Researcher: This site mixes nonpolar side chains with charged ones, so a binder has to cover greasy patches without stranding arginines and glutamates. The target is a DUF1652 domain-containing protein from Pseudomonas: MDTLSKSEIESALASRLPSYSIACTLHADGTLSAVLSGPETDHFAITGIVRAHYRGAEAIARLANEILREMVLSRQGMKSSRLQVSSDSAACK

The starting antibody Fv is: VH: QVQLQQPGAELVKPGASVRLSCKASGYTFTDDQIYWVRQRPGQGLQSIGGIIPGLGISNFNERFKTKATLTVDKSSSIAYLQLNSLTSEDSAVYYCTREPLDYYDGELYYWGQGTLVTVSA VL: DIQMTQTTSSLSASLGDRVTISCRASQDGYGLLNWYQQKPDGTVKLLIYYTSKLASGVSSRFSGSGSGTDYSLTIKNLEQEDIATYFCQQDFIYPYTFGGGTKLEIK

Computed backbone of the complex, before any changes:
């Protein structure tokens, strides 16, 4: 089944990203946002995650790895079109 | 083709430390996780922890948090597992493995041949 | 941690047989369950990922199934090269955990 709750999505992501605290928001348009708060002031935010990317545990495992890949690309000064990312210590409101 | 090269064996004394190497080739070292697994004689496999070379982030099985340290040398594409305060309970084969961050098919899961660590006086 | 249990530690079968190796997880891992083959020389390779997906280059004689907490690996038309120990592994929740292994011998 592919009907994970918000807290189940947070738990699945957090288990694959144990250095980060994960807070997810499910939006009315069906998109998911995730804010990852790492050790120290390391912050990473992903927005506009479509339902296909978080529907079910396989999708969540792929999403976790995509988030890690985007973090690697961000540190190299590169961008990917797979996810909408924001990497900024001041991005939190 | 992906290769993970490990030395075949290490002989160490109780109380010492050892640093095991895992040299990666055939892929971009910074794009994946290297994680380590041990197998004591006649036993199953235990996860030790993993490191993502592109981020420098290490995640440990809680059981190994004080026993082990994970590092990488990005310029030479080598991952290291350091084991501290060795006892005979640490005698095992230690494997490095590669977990792809671009996970679609599992085609990129590779294991090194393992390093046999023997802890004896 | 998720415990992975393979209750059969060894299995003996004949060439050409079909065998099934069982694995049980202590909690639902949502199908994030892999199978590995460890040859007698220590070489390990991935056979099956996500319960039933065949890894690249692996014979279609191998198949996986299961859901929830109960999973199995099936090997049909056993060949001499299938002498190995087979491990299940969950990769849903860190730390990843492995079953105790099932040693397959050909008689």
């Amino acid at each position: 089944m592919d009907t994970l709750s918000k807290s189940e999505i947070e738990s699945a992501l957090a288990s694959r990203l144990p250095s980060y605290s994960i807070a997810c928001t499910l939006h009315a348009d069906g998109t998911l946002s995730a804010v990852l708060s790492g050790p120290e002031t390391d912050h990473f935010a992903i927005t506009g995650i479509v339902r296909a990317h978080y529907r079910g545990a396989e999708a969540i495992a792929r999403l976790a790895n995509e988030i890690l890949r985007e973090m690697v690309l961000s540190r190299q000064g590169m961008k990917s079109s797979r996810l909408q990312v924001s990497s900024d210590s001041a991005a939190c409101k | 083709q992906v290769q993970l090269q490990q030395p075949g064996a290490e002989l160490v004394k109780p109380g010492a430390s050892v640093r095991l190497s895992c040299k990666a080739s055939g892929y971009t070292f910074t794009d994946d996780q290297i994680y380590w697994v041990r197998q004591r004689p006649g036993q199953g496999l235990q996860s030790i922890g993993g490191i993502i070379p592109g981020l420098g982030i290490s995640n440990f099985n809680e059981r190994f948090k004080t026993k082990a340290t994970l590092t990488v040398d990005k310029s030479s594409s080598i991952a290291y597992l350091q084991l501290n305060s060795l006892t005979s309970e640490d005698s095992a084969v230690y494997y490095c493995t590669r977990e792809p961050l671009d996970y679609y098919d599992g085609e990129l899961y590779y294991w090194g041949q393992g390093t046999l660590v023997t802890v004896s006086a | 941690d998720i415990q992975m249990t393979q209750t059969t530690s060894s299995l003996s079968a004949s060439l050409g047989d079909r065998v099934t190796i069982s694995c049980r997880a202590s909690q639902d891992g949502y199908g994030l369950l892999n199978w590995y083959q460890q040859k007698p020389d220590g070489t390990v390779k991935l056979l099956i990922y996500y319960t039933s997906k065949l890894a690249s280059g692996v014979s279609s004689r191998f198949s996986g199934s299961g859901s929830g907490t109960d999973y199995s690996l099936t090997i049909k038309n056993l060949e001499q090269e299938d002498i190995a120990t087979y491990f299940c592994q969950q990769d849903f929740i860190y730390p990843y955990t492995f079953g105790g292994g099932t040693k397959l011998e050909i008689k």

H: and L: mark its heavy and light chains, target residues have no prefix, and numbering runs sequentially along each chain. Where does it sit?

Modeller: The heavy chain covers the helix from R62 to Q76 and a loop at P18 to Y20. The light chain meets A12, S15, R16, A57, E58 and A61. All structures and effects on binding here are a prediction model's judgement of the interface, not measurements.

Researcher: The first trial is H:Q33Y + L:Y94F.

Modeller: The pair is predicted to bind better and becomes the reference, the design that new mutations build on. In CDR-L3, L:Y94 only grazes S15, whereas phenylalanine packs against it and makes a backbone hydrogen bond. Position H:33 has no steady contact either way, and L:Y30 leaves A57. The closer fit at S15 may explain the gain, though neither mutation is tested alone.

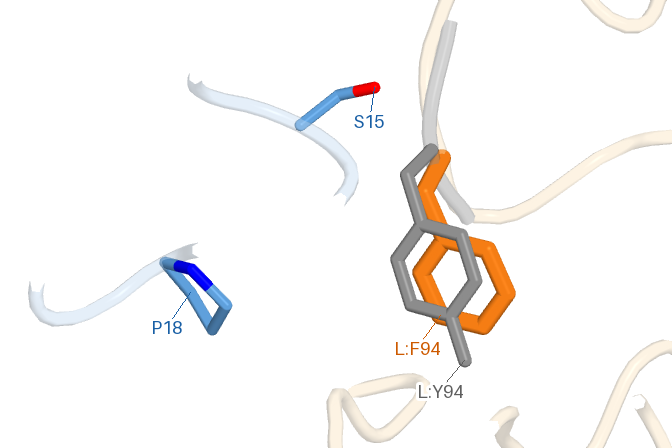
L:Y94F near S15 and P18, with the old side chain gray, the new one orange and target residues blue. Only one of the repeated predictions is pictured each time, with dashes for its possible hydrogen bonds; a bond that most other predictions lack is treated as absent in the text.

Researcher: What about H:I57T + H:L101F + H:D105P + L:Y96F?

Modeller: This is a better predicted binder, and all four carry forward. In CDR-H2, H:T57 trades isoleucine's packing on L17 and Y20 for P18 and S19, and hydrogen-bonds to the P18 backbone, which suits a small polar side chain. Neighbouring H:S58 gains a backbone bond to S19. In CDR-H3, the larger H:F101 keeps N65, L68 and R69 and also reaches V72. L:F96 gives up a hydrogen bond to R16 and rests on S15, while H:105 has no steady contact before or after. The credit belongs to the set.

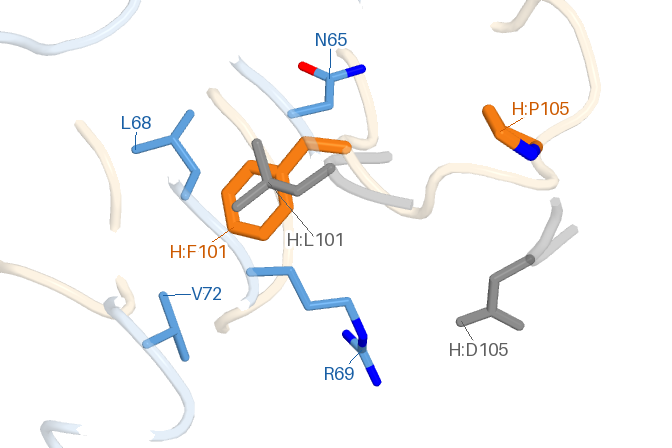
H:L101F and H:D105P with N65, L68, R69 and V72.

Researcher: And H:T57I + H:F101L + H:Y103P + L:I93N?

Modeller: It is predicted to bind much worse, so the reference stays. H:I57 cannot make threonine's bond to P18, and H:L101 loses N65 and V72. H:P103 drops tyrosine's packing on E66, and L:N93 only brushes S11, where isoleucine packs. With four contacts weakened together, no single cause stands out.

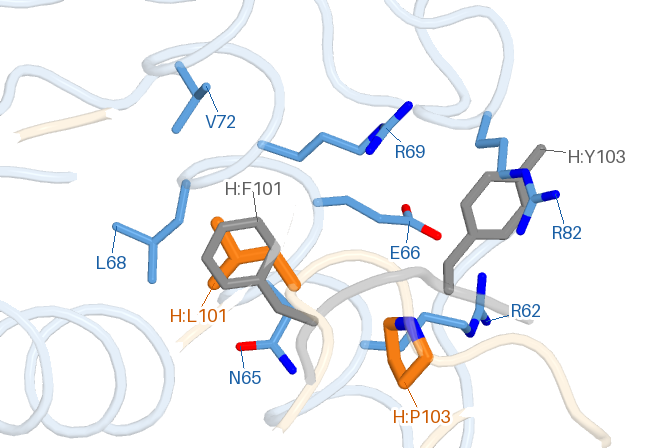
H:F101L and H:Y103P with R62, N65, E66, L68, R69, V72 and R82.

Researcher: How does L:G29I + L:I93N fare?

Modeller: It is a far poorer predicted binder. The model cannot place it confidently, so there are no new contacts to read. In the reference, L:I93 packs on S11 and L:G29 has no steady partner. Asparagine may remove useful nonpolar surface, or isoleucine may restrict CDR-L1.

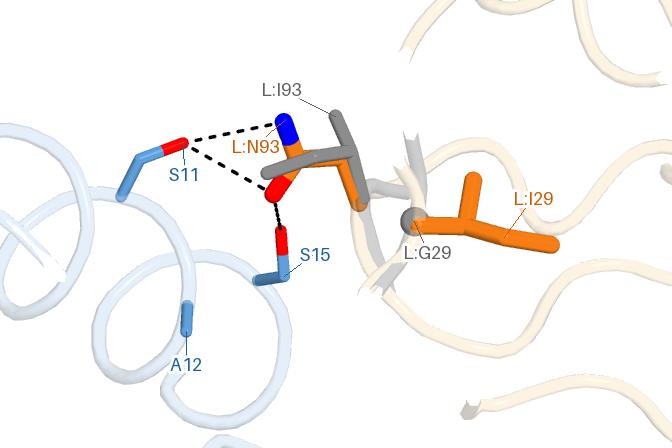
L:I93N and L:G29I with S11, A12 and S15.

Researcher: Next is H:L55E + H:S58I + L:L32F + L:F92T.

Modeller: These are predicted to be severely damaging, with no reliable placement. H:L55 lies on M71, V72 and R75, a largely greasy patch where burying glutamate could be costly. Threonine offers less surface than L:F92 to L4 and A12. The other mutations add bulk beside S19 and A57.

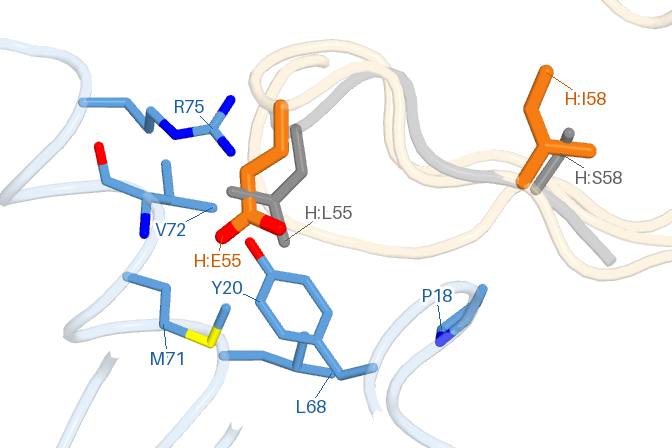
H:L55E and H:S58I laid onto the reference pose, with P18, Y20, L68, M71, V72 and R75.

Researcher: What happens with H:S58T + H:Y104D + H:E107G?

Modeller: The variant is predicted to bind better and becomes the reference. H:T58 keeps serine's backbone bond to S19. H:Y104 has no steady contact, and aspartate there just grazes R62. H:107 stays without a partner, while L:L32 picks up E58. These small differences do not clearly explain the gain.

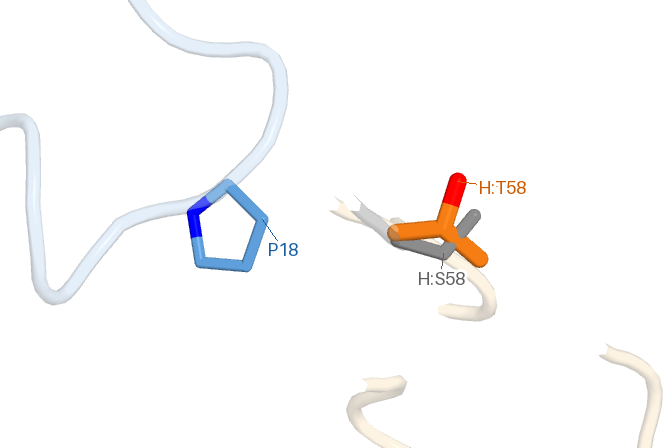
H:S58T near P18.

Researcher: And H:I52P + H:G54K?

Modeller: Predicted binding is much worse, and the pose shifts. H:I52 packs between P18 and L68, but proline merely brushes K79. H:K54 loses glycine's light touch on V72, and H:L55 loses M71, V72 and its backbone bond to R75. Both mutations alter backbone preferences, so they may reshape CDR-H2.

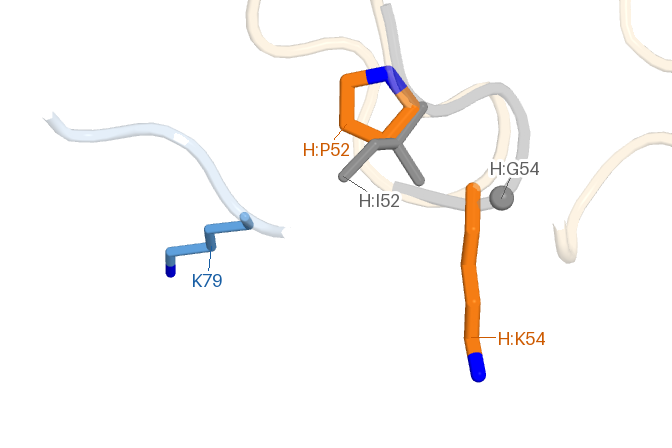
H:I52P and H:G54K near K79, with the old binder laid onto the new pose.

Researcher: Consider H:F101L + H:Y103I + L:F92L + L:I93L.

Modeller: This is predicted to bind far worse, and no dependable pose emerges. Three rings disappear: H:F101 from N65, L68 and R69, H:Y103 from R62, and L:F92 from L4, A12 and A57. The branching also changes beside S11. Shape may matter here beyond simple greasiness.

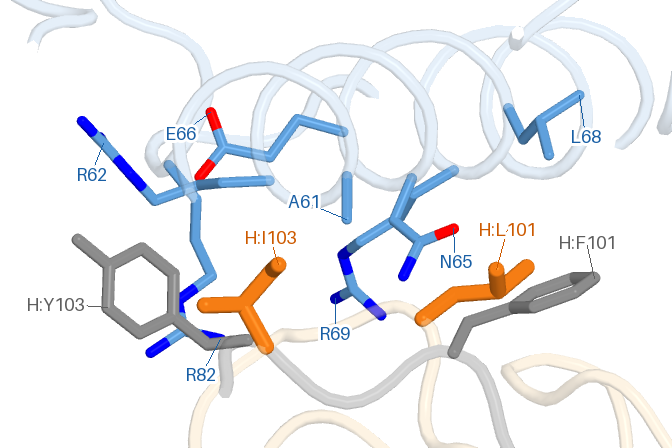
H:F101L and H:Y103I with A61, R62, N65, E66, L68, R69 and R82.

Researcher: What of H:D31N + H:Y103F + L:F92L?

Modeller: Though chemically mild, the set is predicted to be very damaging and leaves the placement uncertain. It removes a charge that barely reaches V72, a hydroxyl from the ring on R62, and the ring at L:92. That last loss is a plausible cause, but it is not isolated.

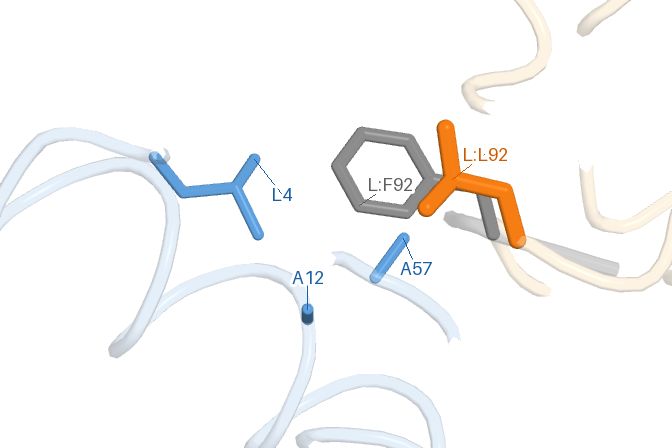
L:F92L with L4, A12 and A57.

Researcher: Then H:I52L + H:T58R + H:D104P + L:F92L?

Modeller: It is a much poorer predicted binder, again without a trustworthy pose. The mutations reshape the side chain on P18 and L68, put a long cation beside S19 and stiffen CDR-H3 near R62. The recurrence of L:F92L suggests that leucine cannot span L4, A12 and A57 as well as phenylalanine.

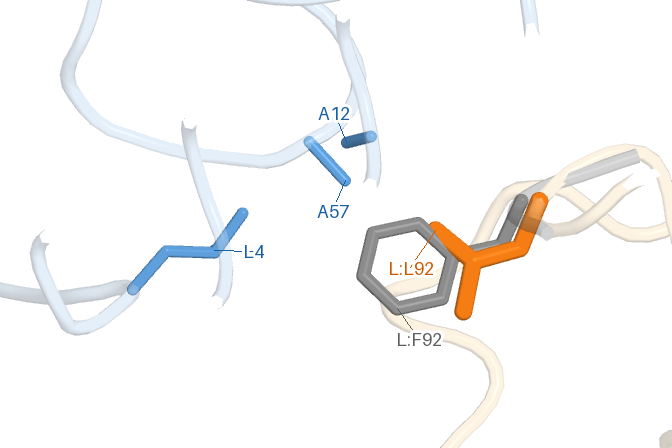
L:F92L laid onto the reference pose, with L4, A12 and A57.

Researcher: How about L:I93G + L:F96W?

Modeller: The pair is predicted to bind much worse, and the model finds no convincing arrangement. Glycine removes the side chain resting on S11, while tryptophan enlarges the ring on S15. A gap, crowding or a looser CDR-L3 could each be responsible.

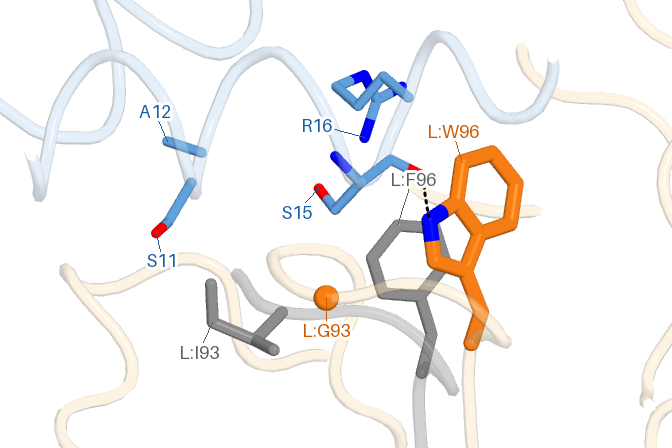
L:F96W and L:I93G with S11, A12, S15 and R16.

Researcher: And H:Y103P + H:P105T + H:L108F?

Modeller: Together they are predicted to be strongly damaging. Yet proline at H:103 still packs on R62, H:105 loses only a faint touch on N65, and H:108 has no steady contact either way. H:D31 gains a salt bridge to R69 while L:F92 leaves L4. The contacts explain little, though moving a proline could change the shape of CDR-H3.

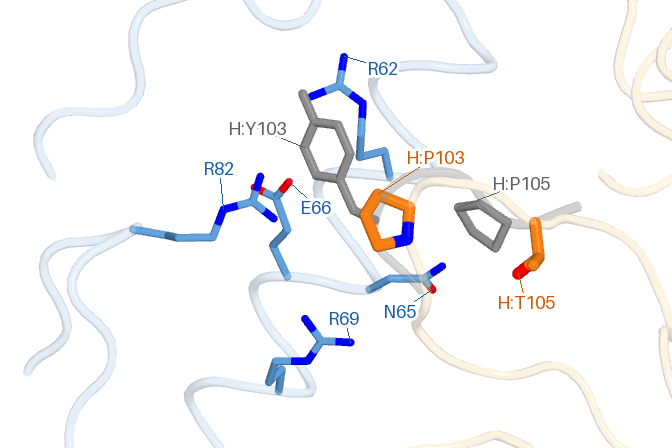
H:Y103P and H:P105T with R62, N65, E66, R69 and R82.

Researcher: What does H:F101Y + L:I93Q do?

Modeller: It gives a far poorer predicted binder. H:Y101 keeps packing on R69 but loses N65, L68 and the backbone bond to R69. L:Q93 only skims S11 and S15. Both mutations add polar groups where hydrocarbon packs, which may be the cost.

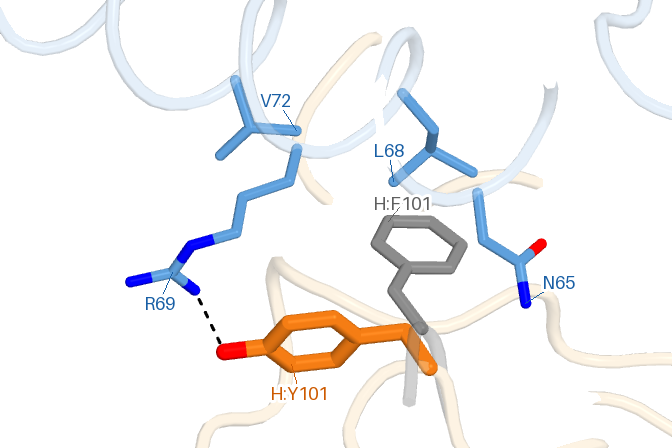
H:F101Y with N65, L68, R69 and V72.

Researcher: And H:T57I + H:F101L + L:I93Y?

Modeller: This variant is predicted to bind far worse. H:I57 moves to Y20 and loses the P18 bond, while H:I52 and H:T58 also let go of that target loop. H:L101 keeps its packing but not its backbone bond to R69. L:Y93 reaches both S11 and A12, so simply touching more does not rescue the set.

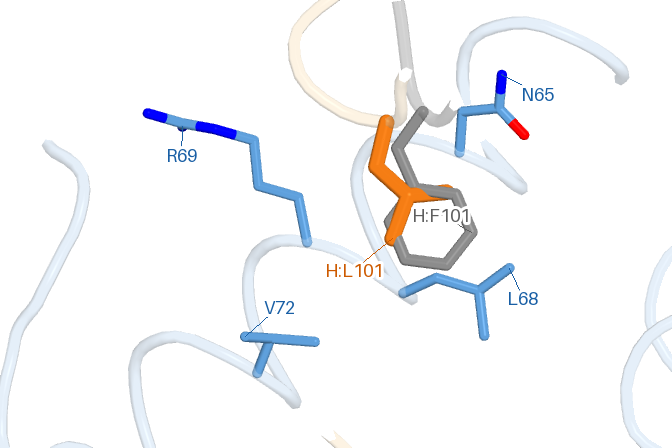
H:F101L with N65, L68, R69 and V72.

Researcher: What about H:F101L + L:G29I?

Modeller: The pair is predicted to be tolerated, with essentially no change, and the reference stays. H:L101 packs only on L68 but keeps the R69 backbone bond. L:I29 loses glycine's faint contact with A57, and H:L55 loses its bond to R75. This suggests that the earlier losses involving either mutation owe more to their companions, particularly L:I93N.

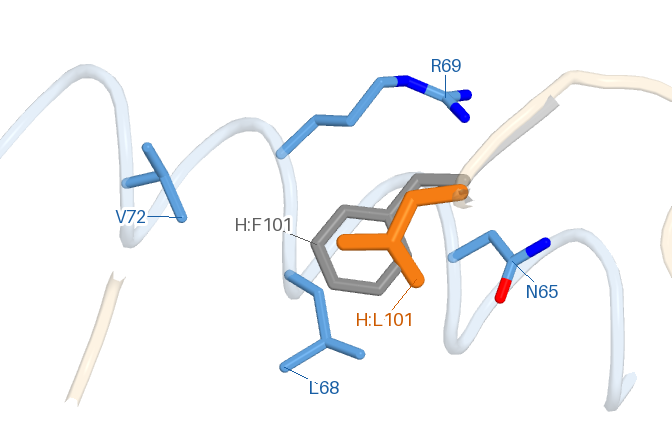
H:F101L beside N65, L68, R69 and V72.

Researcher: And H:T58A + H:P105Y?

Modeller: Predicted binding is about the same, so neither is adopted. Alanine keeps the bond to S19, as a backbone interaction allows. H:Y105 gives up only proline's slight touch on N65.

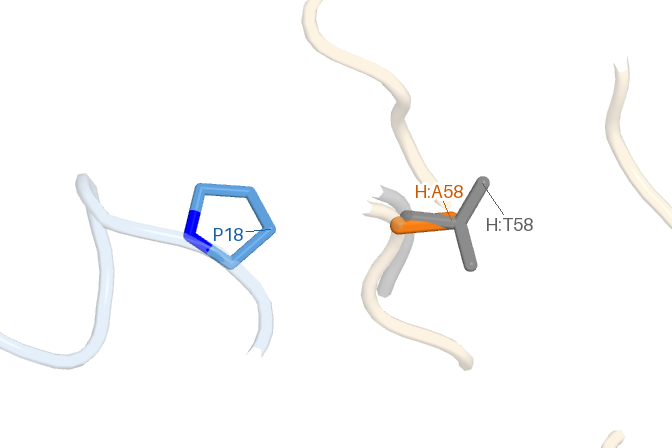
H:T58A near P18.

Researcher: Which design comes out best?

Modeller: The one from the sixth trial, carrying H:Q33Y + H:I57T + H:S58T + H:L101F + H:Y104D + H:D105P + H:E107G + L:Y94F + L:Y96F. It is predicted to bind far better than the start, with moderate confidence in the interface. Its sequence is: VH: QVQLQQPGAELVKPGASVRLSCKASGYTFTDDYIYWVRQRPGQGLQSIGGIIPGLGTTNFNERFKTKATLTVDKSSSIAYLQLNSLTSEDSAVYYCTREPFDYDPGGLYYWGQGTLVTVSA VL: DIQMTQTTSSLSASLGDRVTISCRASQDGYGLLNWYQQKPDGTVKLLIYYTSKLASGVSSRFSGSGSGTDYSLTIKNLEQEDIATYFCQQDFIFPFTFGGGTKLEIK

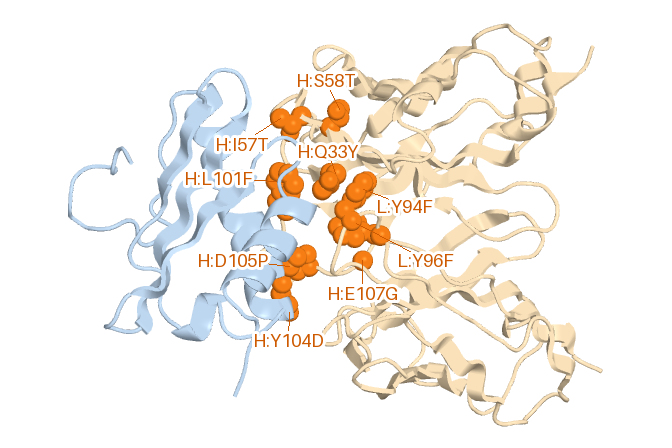
The whole final complex, with the target pale blue, the binder pale orange and side chains that differ from the start as orange spheres.

Researcher: So what does this target want?

Modeller: The predictions favor nonpolar packing edged with polar partners. In CDR-L3, that means L:F92 across L4, A12 and A57, L:I93 on S11, and phenylalanines at L:94 and L:96 on S15. In CDR-H2, they favor H:I52 on P18 and L68, H:L55 on M71 and V72, and H:T57 bonding to the P18 backbone. CDR-H3 supplies phenylalanine or leucine at H:101 against L68, and H:Y103 on R62. Modelled salt bridges pair R16 with H:E99 and L:D91, and E58 with L:K53, although no trial changes those residues.

There appears to be some freedom at H:58, H:105 and L:29. The predictions argue against replacing L:F92, L:I93 or H:Y103, adding polarity at H:55 or H:101, or disturbing the CDR-H2 backbone. Each of those warnings is an inference from mutations made in combination.